Engineer: The target is a MarR family transcriptional regulator from the TACK group: MFRPVHASILDAIVAHPEGISVNKLAKELRGKVSRSVLLREMRKMREMGLITIGEDERHKQRRIVSPRKEIVEAIKDFGELEIKNLDEAVRLVKNMFHAYAEARKKVKNKLILEYMKHRMKARFSAILEVIK

The starting nanobody, numbered sequentially along its chain, is: QVQLVESGGGSVQAGGSLRLSCAASGSGIIVLRMGWYRQAPGKQRELVAAITLIGNIDYADFVKGRFTISRDNAKNTVYLQMNSLKPEDTAVYYCKAAVTFKGGFDILYYYWGQGTQVTVSS

A model of the two together, with the target as the first chain:
Amino acid sequence: MFRPVHASILDAIVAHPEGISVNKLAKELRGKVSRSVLLREMRKMREMGLITIGEDERHKQRRIVSPRKEIVEAIKDFGELEIKNLDEAVRLVKNMFHAYAEARKKVKNKLILEYMKHRMKARFSAILEVIK
Amino acid sequence: QVQLVESGGGSVQAGGSLRLSCAASGSGIIVLRMGWYRQAPGKQRELVAAITLIGNIDYADFVKGRFTISRDNAKNTVYLQMNSLKPEDTAVYYCKAAVTFKGGFDILYYYWGQGTQVTVSS
């Protein structure tokens, strides 16, 4: 079951599309998610098909966490966060809905779609702040 | 890490002017809205003025043309020009910023400055 903690962890992982070590990820989430919670929930997220966990080529003891490629590609389609005027806000909204519509056609794992909706909500909140 | 640096507070006679500044700094920040709140002793903190990244401005009713807010987006800095100051304007003025981070998942964060004292004498 996709939970708010999974979204928080995945936000940190997708910031590193090339992969991030478990130790560095734990440091970045300090104060938000304890290390024991992180390790437990990462195993669930791998089973959910949201992340991959692999070995570092140079340090076989080190575990590298990477987001699924579908997530990275889907978020990339949202475009850059550029809000200089209302026309740009409209364009960003259109980009998000288009990216989601395309992802619904291609992505088989509906939990990736749940994460995309989480990211859309965050971007809508930022846009609404600008037009207050 | 985001820092808000306020300046320009002080003491002035009624009818005088002050200009407040607040600069936001931090790696990769996008400052979506900035503004000023004030709090007089025994009162709740209240909005004075705010301006968004696209130039939308919100003034409290009590400002009534006496204060002007502006921002320099390149410097992430907001200014409050306060003219025709009255003793009832005496308060601590706080800078507030609504911030997201480039590449930071569009998550919205709010930051406050430490506050600067404005004192208006009769």

Analyst: All structures here are modeled, so every effect on binding is a prediction, not a measurement.

Engineer: What does I30->T/F105->K/Y110->D do? I30 grazes target L81, F105 rests against A15, and Y110 hydrogen-bonds to E129.

Analyst: It is predicted to be strongly deleterious, with no reliable binding pose. Trading aromatic rings for charges may remove useful packing, though no replacement can be blamed alone.

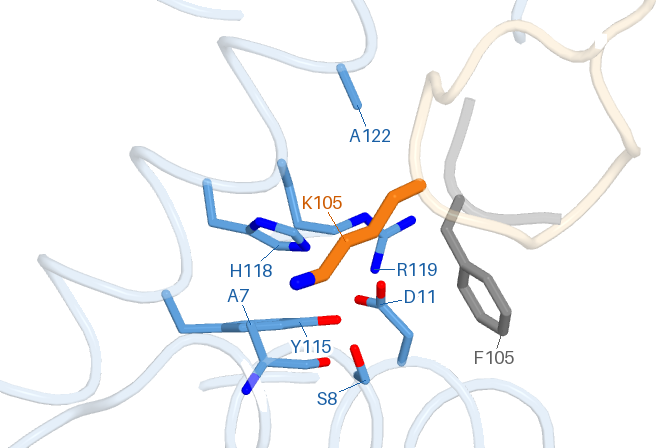
F105->K on the starting pose near target D11 and R119, with the old side chain gray, the new one orange and target residues blue. The close-ups each come from a single predicted structure, whose polar contacts are dashed; the text counts only contacts that most of the models share.

Engineer: And L53->R/A98->Y/L108->R? L53 contacts target V130, A98 meets E129, and L108 lies against S125 and E129.

Analyst: This mutant is also predicted to be strongly deleterious, and its placement is uncertain. The larger side chains may not fit against that target helix.

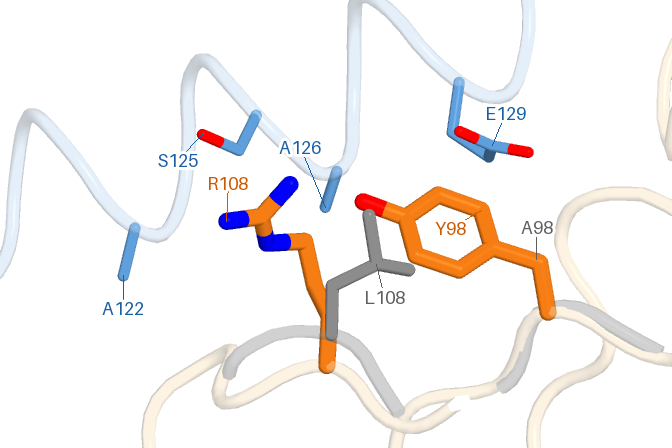
L108->R and A98->Y on the starting pose, beside target S125, A126 and E129.

Engineer: What about R33->D/L53->Y/D106->W? R33 touches target E129 and K132, L53 meets V130, and D106 forms a salt bridge with R123.

Analyst: The predicted effect is strongly deleterious, and no convincing complex forms. Removing the like charge near target K132 seems attractive, but aspartate could repel E129 instead, and the new rings may crowd the interface.

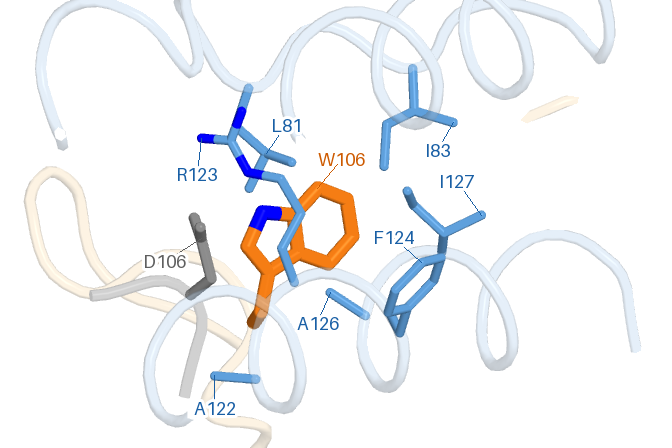
D106->W on the starting pose, near target L81, A122 and R123.

Engineer: How does I54->Y/A98->H fare? I54 sits between the target's I83–N85 loop and V130 and I131, while A98 touches E129.

Analyst: It is predicted to be strongly deleterious. The nanobody finds no dependable pose, perhaps because one or both sites lack room for a ring.

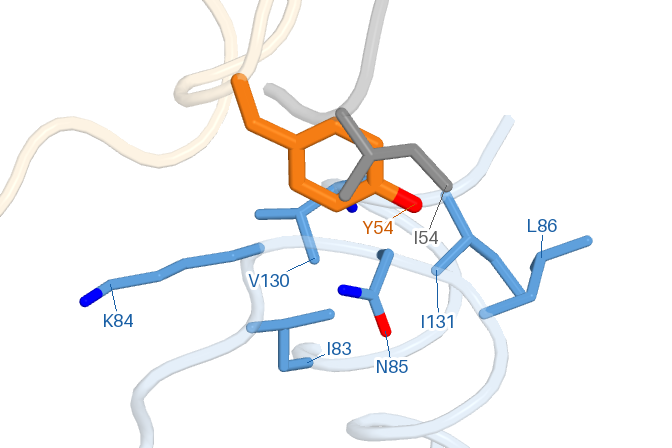
I54->Y among target I83, K84, N85, V130 and I131.

Engineer: Take L32->Y/R33->L/L108->E. L32 covers target A126, E129 and V130, and both R33 and L108 also touch E129.

Analyst: Again the prediction is strongly deleterious, without a trustworthy pose. Tyrosine may be too bulky against the helix, and the new glutamate could repel target E129.

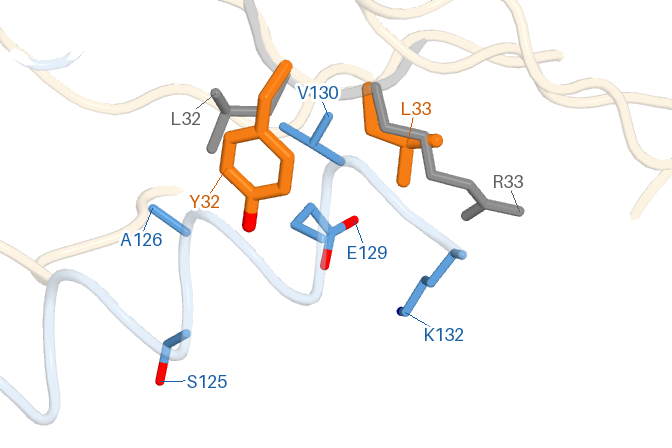
L32->Y and R33->L on the starting pose, facing target A126, E129, V130 and K132.

Engineer: What happens with T100->Q/I107->R/Y110->D? T100 and I107 only brush target L81 and D11, respectively, and Y110 bonds to E129.

Analyst: This is predicted to be neutral, so the starting design remains the current lead. Q100 packs against target L81 and A126, and binder D106 gains a salt bridge to R119. R107 makes only faint contacts, D110 has no stable partner, and binder I54 loses I83 and K84. Gains and losses plausibly cancel.

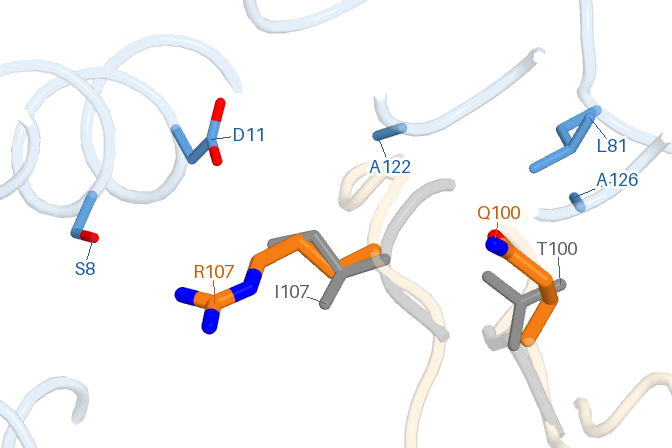
T100->Q and I107->R with target D11, L81, A122 and A126.

Engineer: And T100->S/D106->A/Y110->P? That involves the light touch on target L81, the salt bridge to R123 and the hydrogen bond to E129.

Analyst: It too is predicted to be neutral. S100 still grazes target L81, A106 keeps only A122, P110 makes no lasting contact, and binder I54 again loses I83 and K84. Neither the salt bridge nor the hydrogen bond appears essential.

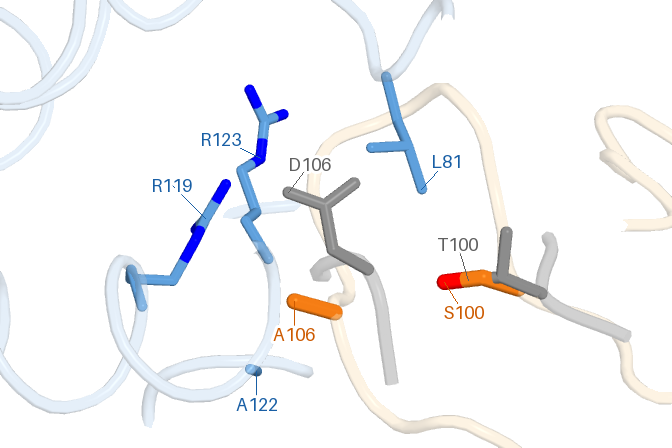
D106->A and T100->S near target L81, A122 and R123.

Engineer: How about I30->R/T100->I? Both original residues just skim target L81.

Analyst: The pair is predicted to be beneficial and becomes the current lead. R30 forms a salt bridge with target E82 and a hydrogen bond to the L81 backbone, while I100 packs against L81. Binder D106 loses A122. A positive charge and a hydrophobic side chain probably suit this loop, where acidic and nonpolar residues alternate.

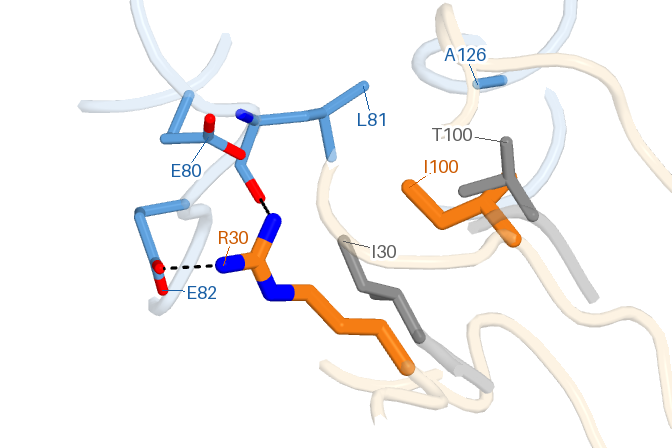
I30->R and T100->I beside target E80, L81 and E82.

Engineer: On that lead, what does I54->W/D106->S do? I54 is still tucked between the target loop and V130 and I131, and D106 contacts L81 and R123.

Analyst: It is predicted to be strongly deleterious, leaving no credible pose. Since an earlier mutant tolerates alanine at 106, the likelier cause is tryptophan overfilling the space at 54.

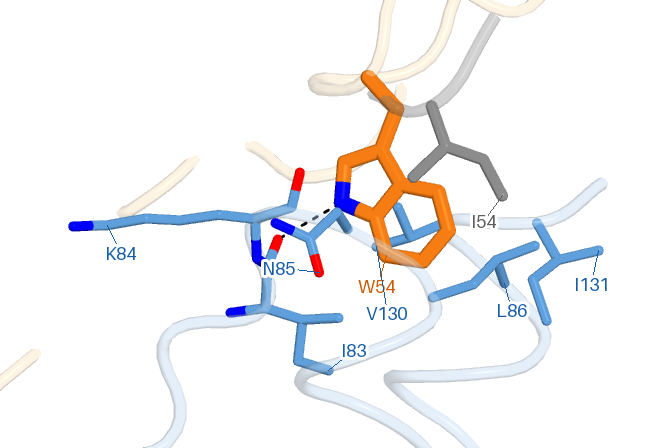
I54->W among target I83, N85, L86, V130 and I131.

Engineer: Consider R30->S/I100->L/I107->P. R30 pairs with target E82, I100 rests on L81, and I107 grazes D11.

Analyst: This mutant is predicted to be deleterious. L100 reaches target L81 and I83, but S30 has no stable contact. Binder I54 loses I83 and I131, and binder D106 sits near the like-charged D11. Lost contacts at 30 or a proline-distorted CDR3 could be responsible.

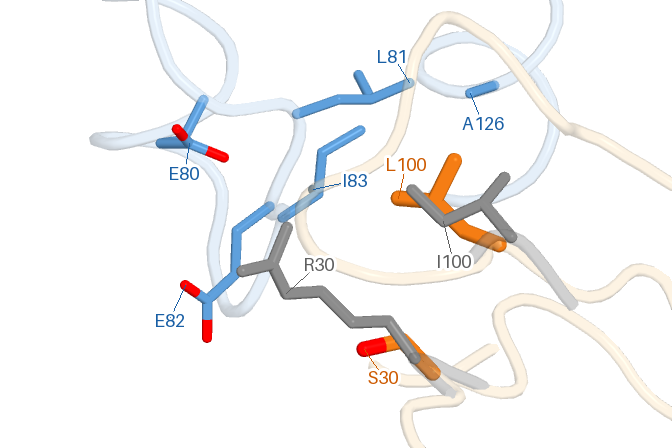
I100->L and R30->S near target L81, E82 and I83.

Engineer: What of R30->L/L108->M? R30 engages target L81 and E82, and L108 lies along S125, A126 and E129.

Analyst: The prediction is neutral, and the current lead stands. L30 brushes target L81 and I83, while M108 keeps only E129. Among other shifts, binder L53 gains K84 and binder D106 pairs with R119. These may compensate, so the E82 salt bridge looks dispensable.

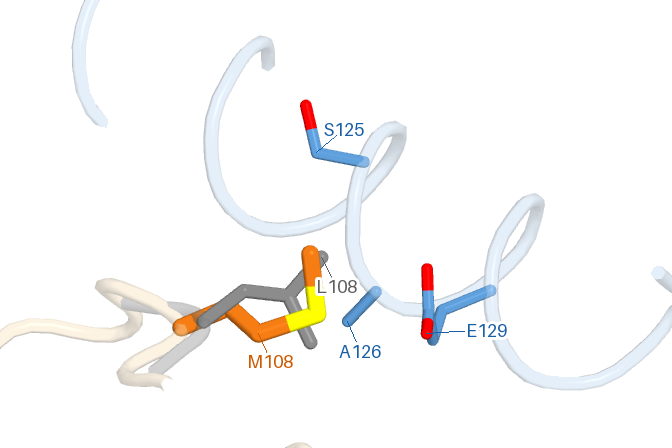
L108->M against target S125, A126 and E129.

Engineer: And L32->V/R33->D/I100->V? L32 covers target A126, E129 and V130, R33 touches E129 and K132, and I100 meets L81.

Analyst: Together they are predicted to be strongly deleterious, with no well-defined complex. The shorter valines may leave gaps, and aspartate could again repel target E129.

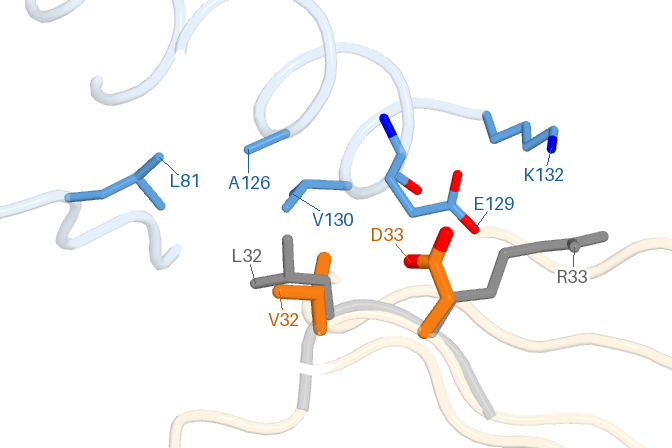
R33->D and L32->V on the lead's pose, near target A126, E129, V130 and K132.

Engineer: How does I54->V/N56->I turn out? I54's contacts include target I131, whose backbone hydrogen-bonds with binder N56.

Analyst: It is predicted to be deleterious. V54 loses target I131 but keeps its other partners, and I56 touches I131 without the hydrogen bond. Nonpolar contact apparently fails to make up for these losses.

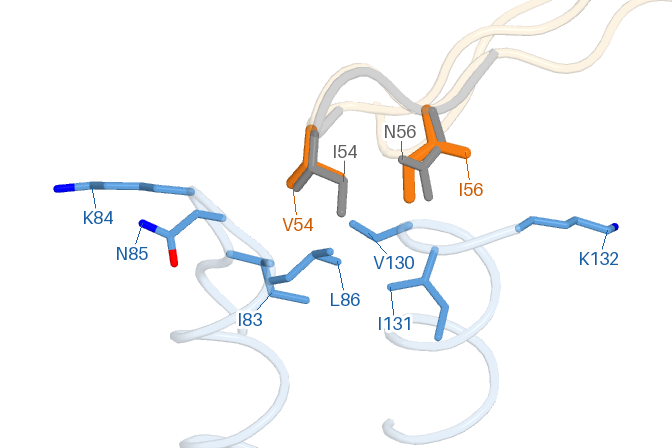
I54->V and N56->I with target I83, N85, V130 and I131.

Engineer: What about N56->M/D58->Y? N56 makes that backbone bond, and D58 only grazes target K132.

Analyst: This is likewise predicted to be deleterious. M56 leans on target I131, Y58 finds no steady partner, and binder I54, I100 and L108 lose some packing, though Y110 gains some. Both mutants at 56 give up the hydrogen bond, which suggests it matters, but neither isolates it.

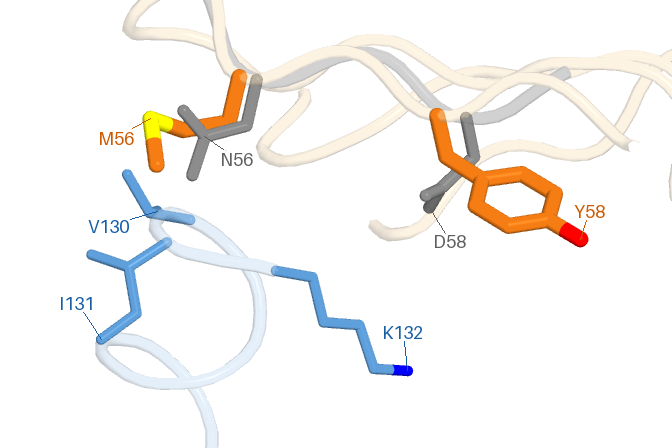
N56->M and D58->Y near target V130, I131 and K132.

Engineer: Take D58->N/F101->Y/G104->Y. D58 brushes target K132, while F101 and G104 have no consistent contact.

Analyst: The combination is predicted to be beneficial and becomes the current lead. Y104 lies against target K76, G79 and E80, and its backbone hydrogen-bonds to R123. N58 and Y101 only graze target K132 and L81, respectively. Elsewhere, contacts shift: binder R30 gains K84 but loses its L81 hydrogen bond. The new surface covered by Y104 is a plausible reason, though the replacements come together.

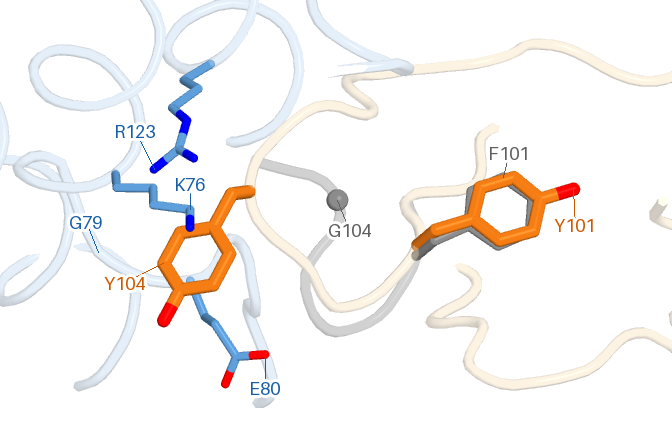
G104->Y and F101->Y, with the earlier binder laid onto the mutant's pose, near target K76, G79, E80 and R123.

Engineer: And L32->V/A98->E/Y104->N? L32 and A98 sit on the target helix around E129, and Y104 covers K76, G79 and E80.

Analyst: It is predicted to be strongly deleterious, and no reliable pose emerges. Glutamate probably repels target E129, while the smaller residues may give up packing.

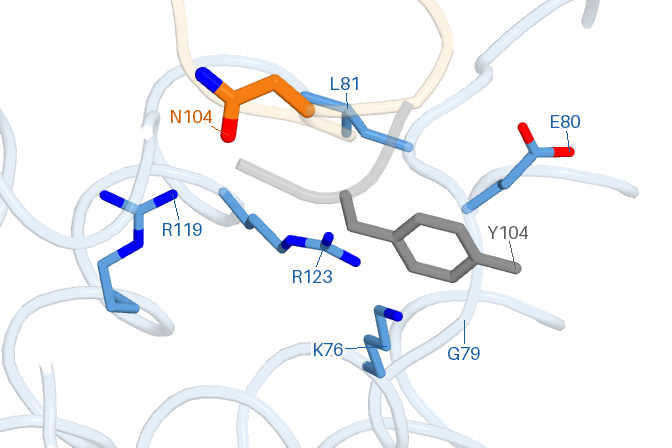
Y104->N on the lead's pose, beside target K76, G79, E80 and R123.

Engineer: Which design is best overall?

Analyst: The one carrying I30->R/D58->N/T100->I/F101->Y/G104->Y, a set predicted to be strongly beneficial relative to the start: QVQLVESGGGSVQAGGSLRLSCAASGSGIRVLRMGWYRQAPGKQRELVAAITLIGNINYADFVKGRFTISRDNAKNTVYLQMNSLKPEDTAVYYCKAAVIYKGYFDILYYYWGQGTQVTVSS

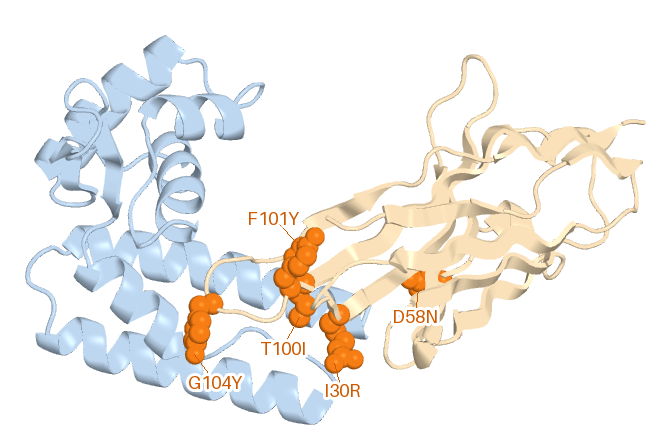
The final complex, with the target pale blue, the binder pale orange and side chains that differ from the start as orange spheres.

Engineer: What does this target want from a binder?

Analyst: Along the target's S125–I131 helix, the predictions favor nonpolar side chains of modest size, namely binder L32, I54, A98 and L108. Polar T52 and N56 hydrogen-bond to the backbone at that helix's end.

Around the target's G79–K84 loop, they favor hydrophobic I100 and aromatic Y104. Binder R30 pairs with target E82, although leucine is tolerated at 30. In the final model, binder F105 also covers a largely hydrophobic patch including V14, A15, V72 and I75. Binder positions 106 and 110 appear more forgiving.

The predictions argue against bulky rings at binder 32, 54 and 98, acids at 33, 98 and 108 beside target E129, and losing the N56 hydrogen bond. Each of these warnings is inferred from combined replacements.